The target is a response regulator from Leptospiraceae, possibly a single domain of that protein.

Target sequence: MKKVLIVDDNDRYANNLKSYFDQKKISSDRAYDAKQGLEYFSKNNDYDMIVSDVTMETQTSGLWMMRKIYKSGYKGLMVIASTGFDVWGVMPFSSYFLTWFCGLHWMIPKVPLKQGMVEWVPTILSKGKSNPF

Starting nanobody, numbered sequentially along the chain: QVQLQESGGGLVQAGGSLRLSCAASGNTFSANTVGWYRQAPGKERELVAGIAPDGDLKYADSVKGRFTISRDNAKNTVYLQMNSLKPEDTAVYYCAVLNLANTDLSGGGFYWGQGTQVTVSS

Folding the sequences together gives this model.
């Protein structure tokens, strides 16, 4: 993995993600909202991973950005940073919607991320894996 | 919060038709991905059909050509038209909504209705 696009309007989450990828010798660009995320993607089609917040300009702008990128034929890893997963009974079913809607491979829980810890929660597309590396 | 109410289930002979309805309160469907899941006895719950806010559609292979999902945003209601029903379609059918933007929700903003029984006799 060589290059990641980080899309988040919150400096704390974005800086923690950047530090995490820097420690792994992975280059990252940062967009502050979905519009800028689409601009970076349109100009730089070499991202191996896109990590996005869901809520930025609007409550769902990150979701719609990821959908546009997914429908464009992007084959890299789609990741959201979100509040934690409910692991009891909900995760497999939300995987159907998330994989269909935006090709989501991973989720990063925001509570640990706020403290600088990146945890990788797989969707059905990454079932059986502990991280994307 | 979203509250979901399914209706339209029942007993029908093979080859027959039913139309399920899912009415939402509290939020609109227009901004969310909405779908129908089903769970047959002894089986896992599976996605049957889905409709995205942009009109994109998803069907399970087992129901393609027989089932049609549609949305009436003015009534805040989603429908599942089920034609050419088979005994294998017997299940509890659940309406479901995925809303990723609600901060009151852990695990991706997923909501279920109560379910409606569909029974297809041979």
């Amino acid at each position: 993995m060589k290059k990641v696009l980080i899309v988040d309007d919150n400096d704390r989450y974005a800086n923690n993600l950047k530090s995490y990828f820097d420690q792994k010798k992975i280059s990252s660009d940062r967009a502050y909202d979905a519009k800028q995320g689409l601009e970076y993607f349109s100009k730089n089609n070499d991202y191996d991973m896109i990590v996005s917040d869901v809520t930025m300009e609007t409550q769902t702008s990150g979701l719609w950005m990821m959908r546009k990128i997914y429908k464009s034929g992007y084959k890299g890893l789609m990741v959201i940073a979100s509040t934690g997963f409910d692991v009891w009974g909900v995760m497999p079913f939300s995987s159907y919607f998330l994989t269909w809607f935006c090709g989501l491979h991973w989720m990063i829980p925001k509570v640990p991320l706020k403290q600088g810890m990146v945890e990788w929660v797989p969707t059905i597309l990454s079932k059986g894996k502990s991280n994307p590396f | 919060q979203v509250q979901l109410q399914e209706s339209g289930g029942g007993l029908v002979q093979a080859g027959g038709s039913l139309r399920l309805s899912c009415a939402a309160s509290g939020n609109t469907f227009s901004a969310n991905t909405v779908g129908w899941y089903r769970q047959a006895p002894g089986k896992e719950r599976e996605l049957v059909a889905g409709i995205a806010p942009d009109g994109d559609l998803k069907y399970a292979d087992s129901v393609k050509g027989r089932f049609t999902i549609s949305r009436d945003n003015a009534k805040n209601t989603v429908y599942l038209q089920m034609n050419s029903l088979k005994p294998e379609d017997t299940a509890v059918y659940y309406c479901a909504v995925l809303n990723l933007a609600n901060t009151d929700l852990s695990g991706g903003g997923f909501y279920w209705g109560q379910g409606t029984q569909v029974t297809v006799s041979s």

The structures and binding effects described here are computational predictions, not measurements.

The first mutant changes the nanobody's Asp54 to Leu and Ser106 to Asn. Asp54, in CDR2, forms a salt bridge with target Arg67, while Ser106, in CDR3, grazes target Gly84. Upon these replacements, the complex is predicted to form less readily, and the starting design remains the parent sequence. The mutant cannot be placed on the target with confidence. Leucine cannot pair with a charge, which is a plausible cost, although the two changes are not separated.

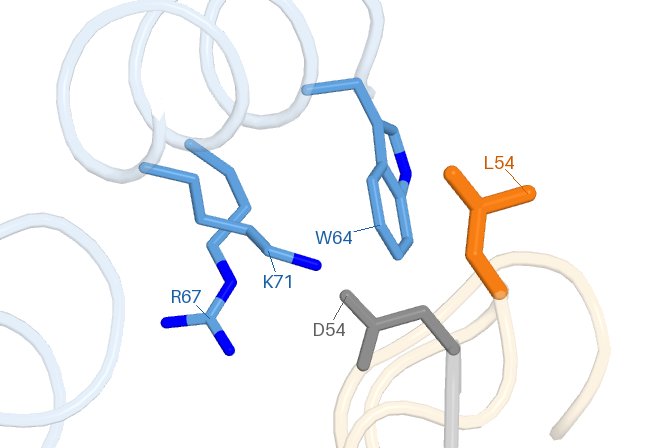
Asp54 to Leu near target Trp64, Arg67 and Lys71, with the old side chain in gray, the new in orange and the target in blue. These views use one predicted model apiece and draw its polar contacts as dashes; a bond that most other predictions lack is treated as absent in the text.

The second mutant changes Asn102 to Ala, Ser106 to Gly and Gly107 to Pro, all in CDR3. Asn102 has no stable partner, and the other two only brush target Gly84. The predicted effect on binding, judged against the parent sequence, is a reduction. No reliable binding mode emerges, so contacts offer no explanation, though glycine and proline may alter the loop's shape.

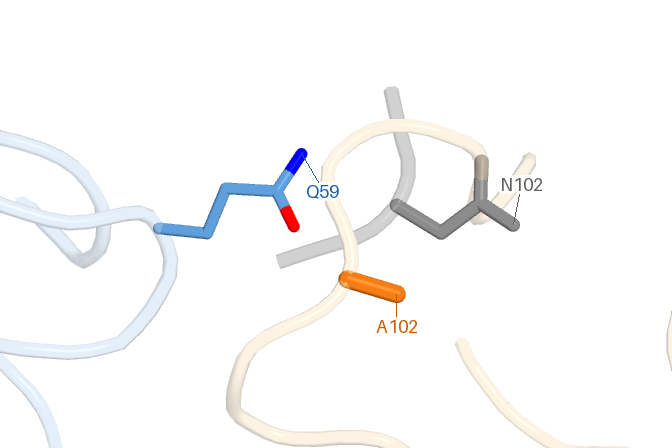
Asn102 to Ala near target Gln59, with the mutant superimposed on the earlier pose.

The third mutant changes Thr33 to Leu in CDR1, where threonine rests against target Phe97 and Trp100. The prediction is for much better binding, and this becomes the parent sequence. Leucine keeps both contacts and adds target Phe101. A longer, wholly nonpolar side chain probably fills this aromatic helical surface better than a short one bearing a hydroxyl.

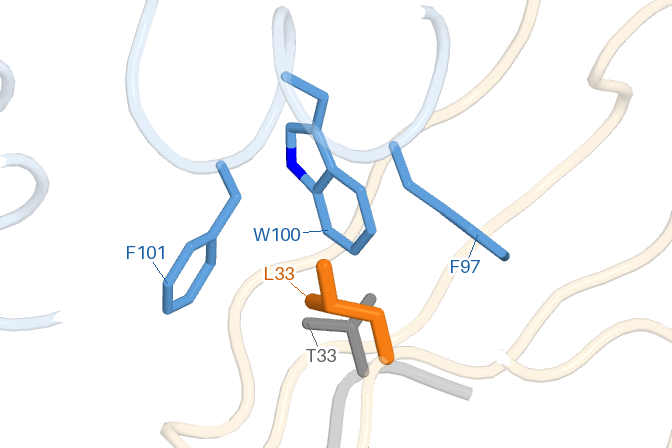
Thr33 to Leu with target Phe97, Trp100 and Phe101.

The fourth mutant changes Leu33 to Tyr, together with Gly50 to Ile and Leu57 to Tyr in CDR2. Leu33 meets the three aromatic rings just described, while the other two lie at the fringe of target Trp100. With these replacements, predicted binding comes out far weaker than for the parent sequence. The mutant's placement is uncertain. Three enlargements around one patch may overcrowd it.

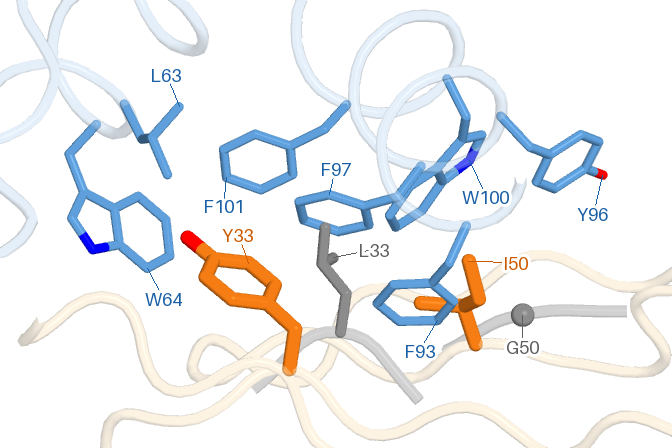
Leu33 to Tyr and Gly50 to Ile near target Phe93, Tyr96, Phe97, Trp100 and Phe101.

The fifth mutant changes Lys58 to Tyr in CDR2 and Gly107 to Pro in CDR3. Lys58 lies against target Trp100, and Gly107 has no lasting contact. The change is predicted to help binding, and both replacements are carried forward. Tyr58 stays on Trp100, and Pro107 reaches target Val87. The binder's Leu100, Asp104 and Leu105 gain contacts with target Trp64, Thr83 and Phe85 respectively, although its Asp56 loses a salt bridge to target Lys71. Ring-to-ring packing and a stiffer loop could both contribute. The same proline appears in the second mutant, so its value may depend on the accompanying changes.

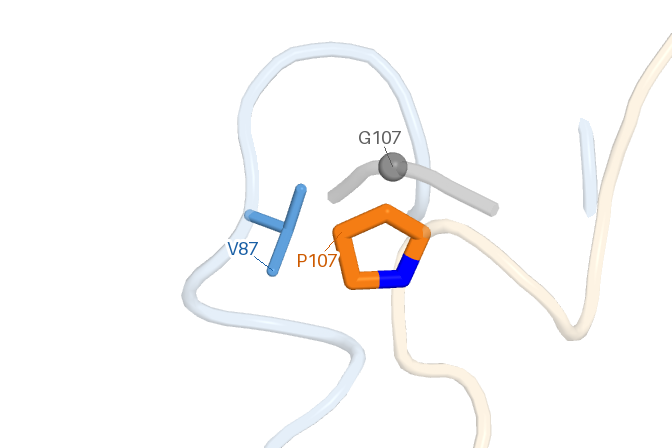
Gly107 to Pro with target Val87.

The sixth mutant changes Leu33 to Met and Gly35 to Ser in CDR1. Leu33 contacts target Phe97, Trp100 and Phe101, and Gly35 skims Phe97. Upon these replacements, the modelled complex forms much less readily. Met33 keeps all three partners and Ser35 now presses on Phe97, but the binder's Leu47 and Ala96 lose that ring. Serine may intrude on space the ring needs, or flexible methionine may fit less well.

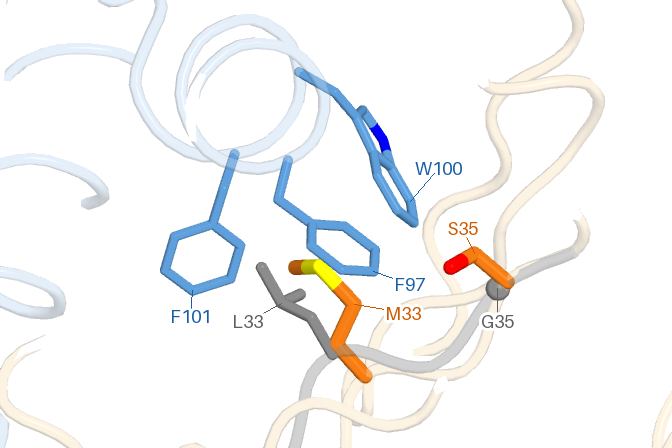
Leu33 to Met and Gly35 to Ser with target Phe97, Trp100 and Phe101.

The seventh mutant changes Asn102 to Ser, Thr103 to Arg and Gly108 to Ser in CDR3. Asn102 lightly touches target residues 58 to 60, Thr103 makes a backbone hydrogen bond to target Thr55, and Gly108 has no steady partner. The computed effect on binding is an improvement, and all three enter the parent sequence. Arg103 packs against Thr55, while both serines remain peripheral. The binder's Asp104 gains packing with target Ser82, its Leu98 reaches target Phe93, and Asp56 recovers its salt bridge, though some other aromatic contacts lapse. The loop may be better seated, but no single replacement can be credited.

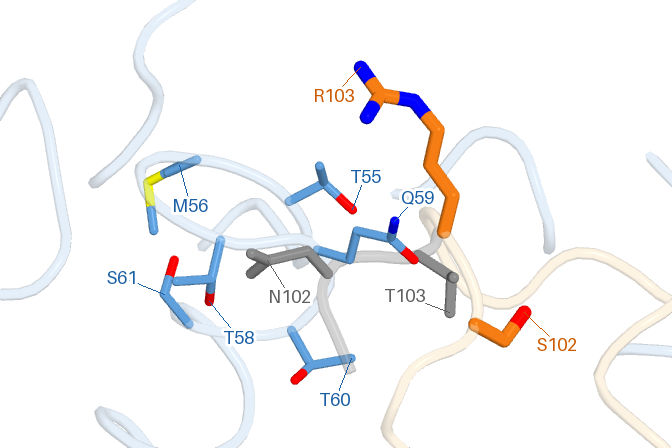
Thr103 to Arg and Asn102 to Ser near target Thr55, Gln59 and Thr60.

The eighth mutant changes only Tyr58 to Asp, at the position lying against target Trp100. The prediction is for much worse binding. Aspartate still touches the tryptophan, so the difference presumably lies in the quality of the contact: a short, charged group covers little of the ring and is costly to withdraw from water.

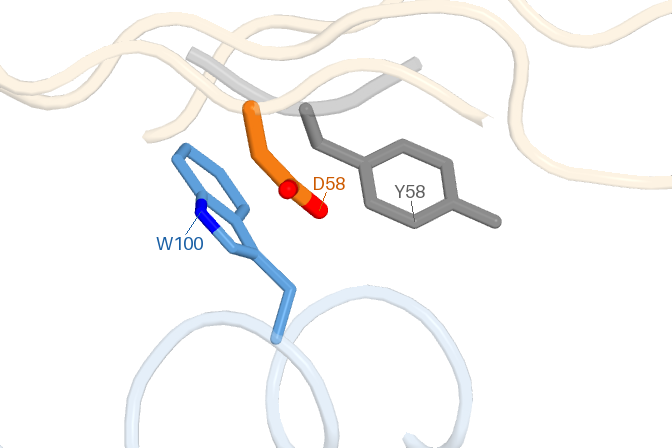
Tyr58 to Asp with target Trp100.

The ninth mutant changes Asp104 to Tyr and Phe110 to Met in CDR3. Despite lying near the like-charged target Asp53, Asp104 hydrogen-bonds through its side chain or backbone to target Thr55, Ser82, Thr83 and Gly84. Phe110 rests on target Phe93. With these replacements, binding is expected to be weaker than for the parent sequence. Tyr104 finds no stable partner, whereas Met110 touches target Phe93, Ser94 and Phe97. Loss of the polar network is a likely cause, though methionine may share responsibility.

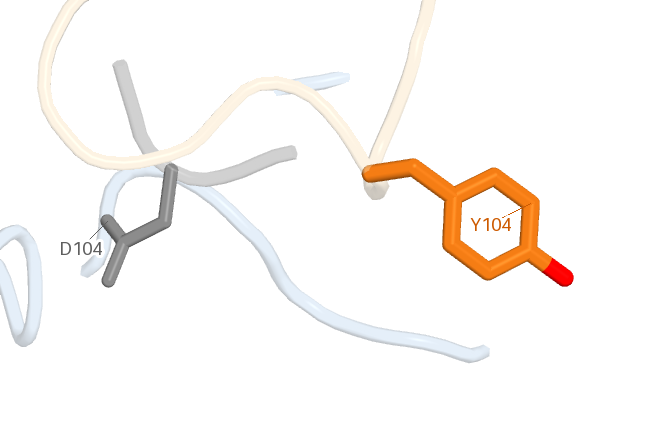
Asp104 to Tyr, with the earlier binder superimposed on the new pose and no target residue near enough to draw.

The tenth mutant changes Val34 to Ser in CDR1, with Leu98 to Tyr and Leu100 to Thr in CDR3. Val34 grazes target Phe97, and the binder's Leu98 contacts target Phe93, Phe97 and Leu98. Its Leu100 packs against target Trp64 and Phe101 and makes a backbone hydrogen bond to target Thr60. The change is predicted to hurt binding greatly. Ser34 remains marginal, Tyr98 trades Phe93 for Ser94, and Thr100 meets only target Leu63. Asp104 also loses part of its network, suggesting that the leucines help position the loop.

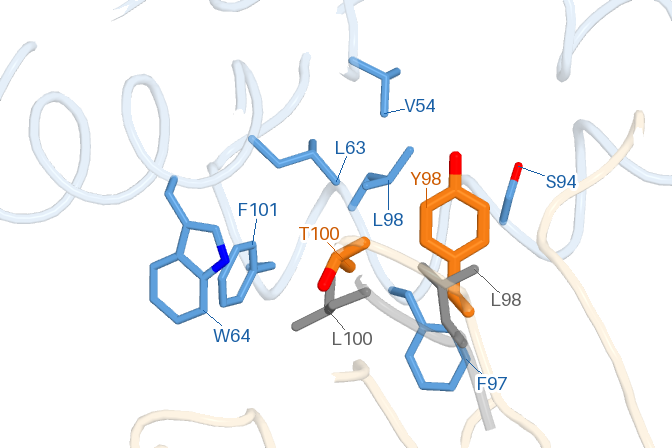
Leu98 to Tyr and Leu100 to Thr among target Leu63, Trp64, Ser94, Phe97, Leu98 and Phe101.

The eleventh mutant changes Tyr58 to Asn, with Ala96 to Tyr and Ala101 to Met in CDR3. Tyr58 lies on target Trp100, Ala96 meets target Phe93 and Phe97, and Ala101 brushes target Gln59 and Thr60. Upon these replacements, the complex is predicted to form far less readily. Asn58 still touches Trp100, the new Tyr96 keeps only Phe97, and Met101 skims target Trp64. Reduced ring coverage at 58 and crowding at 96 are both plausible causes.

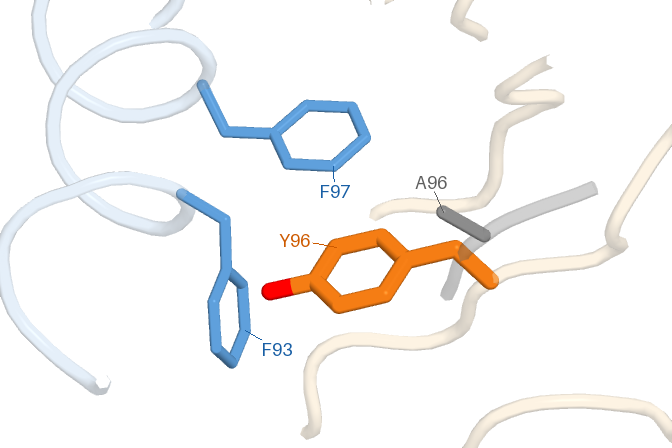
Ala96 to Tyr with target Phe93 and Phe97.

The twelfth mutant changes Phe110 to Ile, at a CDR3 position that rests on target Phe93. The modelled effect on binding is a reduction. Isoleucine contacts target Ser94 instead, and the binder's Leu98 also loses Phe93, although framework Tyr37 and Arg45 gain it. A flat aromatic ring appears to suit this spot better than a branched aliphatic group.

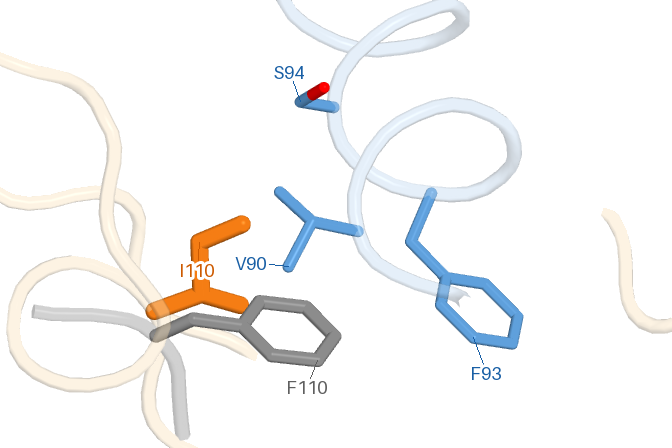
Phe110 to Ile near target Val90, Phe93 and Ser94.

The thirteenth mutant changes Asp54 to Tyr, Leu57 to Met and Pro107 to Thr. Asp54 pairs with target Arg67, Leu57 grazes target Trp100, and Pro107 packs against target Val87 and Val90. The prediction is for much worse binding. Tyr54 lies against target Trp64, Met57 remains marginal, and Thr107 touches target Asp86 and hydrogen-bonds to the backbone of target Gly84. These contacts seem not to repay the lost salt bridge and proline packing.

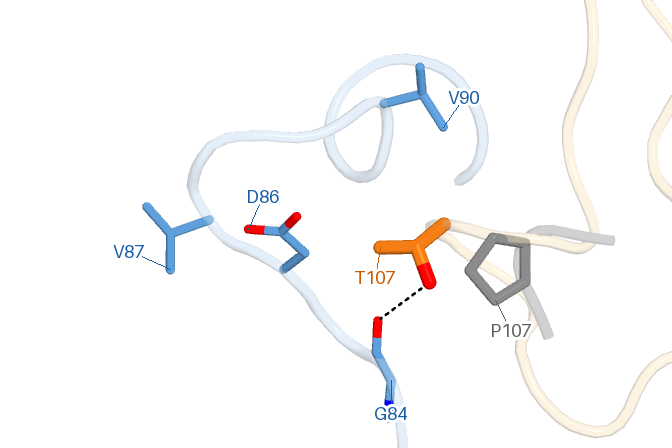
Pro107 to Thr with target Gly84, Asp86, Val87 and Val90.

The fourteenth mutant changes Leu100 to Pro in CDR3, where leucine meets target Trp64 and Phe101 and forms a backbone hydrogen bond with target Thr60. With this replacement, computed binding comes out far weaker than for the parent sequence. Proline only brushes target Gln59 and Thr60, the nanobody shifts, and framework Tyr37 loses its hydrogen bond to the backbone of target Phe93. Proline lacks both leucine's reach and an amide hydrogen, and it restricts the backbone, any of which could unseat the loop.

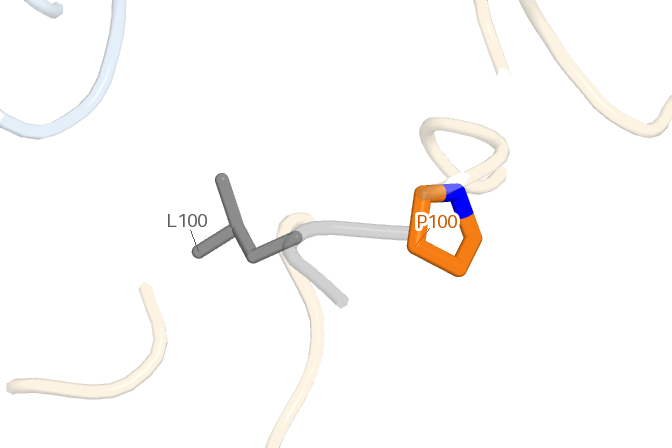
Leu100 to Pro, with the earlier binder superimposed on the new pose and no target residue near enough to draw.

The fifteenth mutant changes Asp56 to Glu and Tyr58 to Trp in CDR2. Asp56 forms salt bridges with target Arg67 and Lys71 and a hydrogen bond with target Trp100, against which Tyr58 packs. The change is predicted to hurt binding. Glu56 keeps both salt bridges but not the hydrogen bond, and Trp58 stays on Trp100. Two larger neighbours may fit less comfortably around that ring.

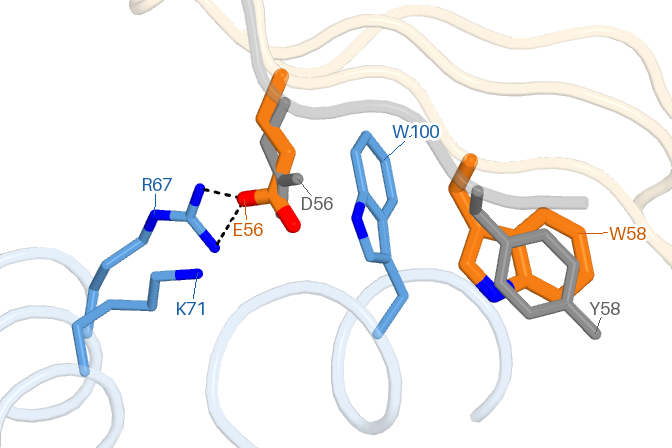
Asp56 to Glu and Tyr58 to Trp with target Arg67, Lys71 and Trp100.

The sixteenth mutant changes Gly35 to Trp and Tyr58 to Val. Gly35 skims target Phe97, and Tyr58 rests on target Trp100. Upon these replacements, the modelled complex forms much less readily. Trp35 contacts target Phe97 and Phe101, and Val58 meets target Arg67, Trp100 and Phe101, but the nanobody has moved. Leu33 loses Trp100 and Tyr37 loses its hydrogen bond, while Arg103 gains salt bridges to target Asp9 and Asp53. Bulk at 35 may force the displacement, although Val58 confounds that reading.

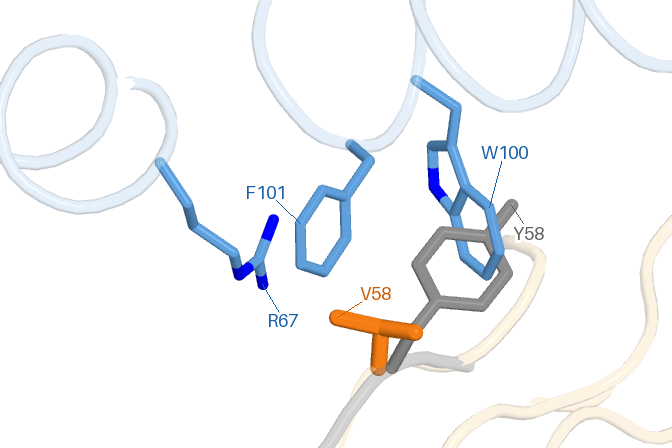
Tyr58 to Val with target Arg67, Trp100 and Phe101, with the earlier binder superimposed on the new pose.

The seventeenth mutant changes Leu105 to Ser in CDR3, where leucine nestles against target Val54, Phe85 and Leu98. The predicted effect on binding is a reduction. Serine holds no steady contact, probably because it is too small and polar to occupy this hydrophobic site.

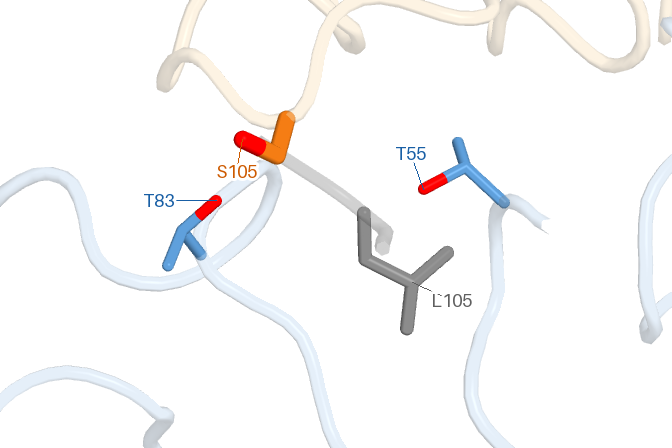
Leu105 to Ser near target Thr55 and Thr83, with the earlier binder superimposed on the new pose.

The eighteenth mutant changes Asp56 to Glu alone, at the position bonded to target Arg67, Lys71 and Trp100. The prediction is for no appreciable difference in binding, and the parent sequence is retained. Glutamate preserves both salt bridges and the hydrogen bond, so either acid appears to serve. This points to Trp58, alone or combined with Glu56, as the liability in the fifteenth mutant.

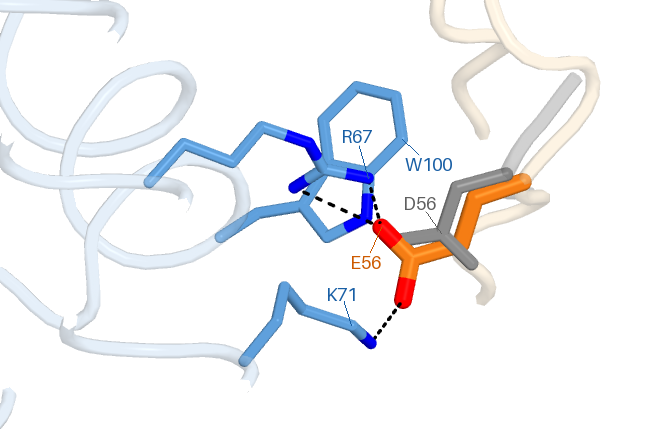
Asp56 to Glu with target Arg67, Lys71 and Trp100.

The best design overall is the seventh mutant, which carries Thr33 to Leu, Lys58 to Tyr, Asn102 to Ser, Thr103 to Arg, Gly107 to Pro and Gly108 to Ser. Its interface is modelled with confidence, and it is predicted to bind far better than the starting nanobody.

Final sequence: QVQLQESGGGLVQAGGSLRLSCAASGNTFSANLVGWYRQAPGKERELVAGIAPDGDLYYADSVKGRFTISRDNAKNTVYLQMNSLKPEDTAVYYCAVLNLASRDLSPSGFYWGQGTQVTVSS

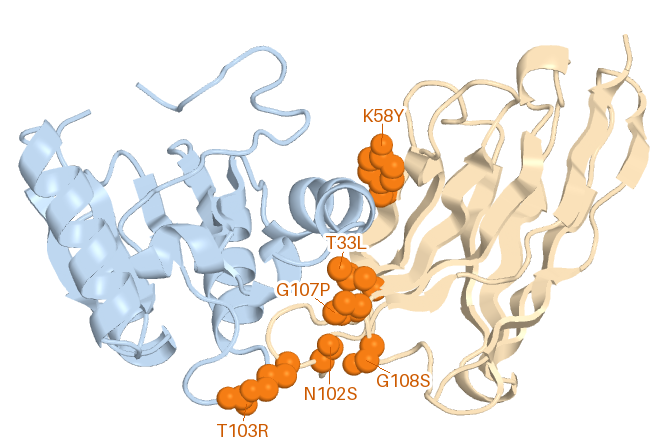
The final complex, with the target in pale blue, the binder in pale orange and the side chains that differ from the start as orange spheres.

Taken together, the predictions favor a binder that closely covers the target's aromatic helical face of Phe93, Tyr96, Phe97, Trp100 and Phe101. On the nanobody, single replacements support leucine at 33, tyrosine at 58 and phenylalanine at 110, alongside the contacts of Tyr37, Leu47, Leu98 and Trp112. They also support leucine at 100 and 105, reaching toward target Trp64 and Phe85 respectively. Evidence from combined replacements, which is less certain, favors proline at 107 against target Val87 and Val90, and aspartate at 104 for hydrogen bonds to target Ser82 and Thr83. The basic patch of target Arg67 and Lys71 appears to want acids at 54 and 56, with glutamate acceptable at 56.

The predictions disfavor aspartate at 58, proline at 100, serine at 105 and isoleucine at 110. They also caution against enlarging the binder's Gly35, Gly50 or Ala96, although these are altered only in combination with other positions. Near the aromatic face, a side chain that fits appears to matter more than one that merely adds bulk or new contacts.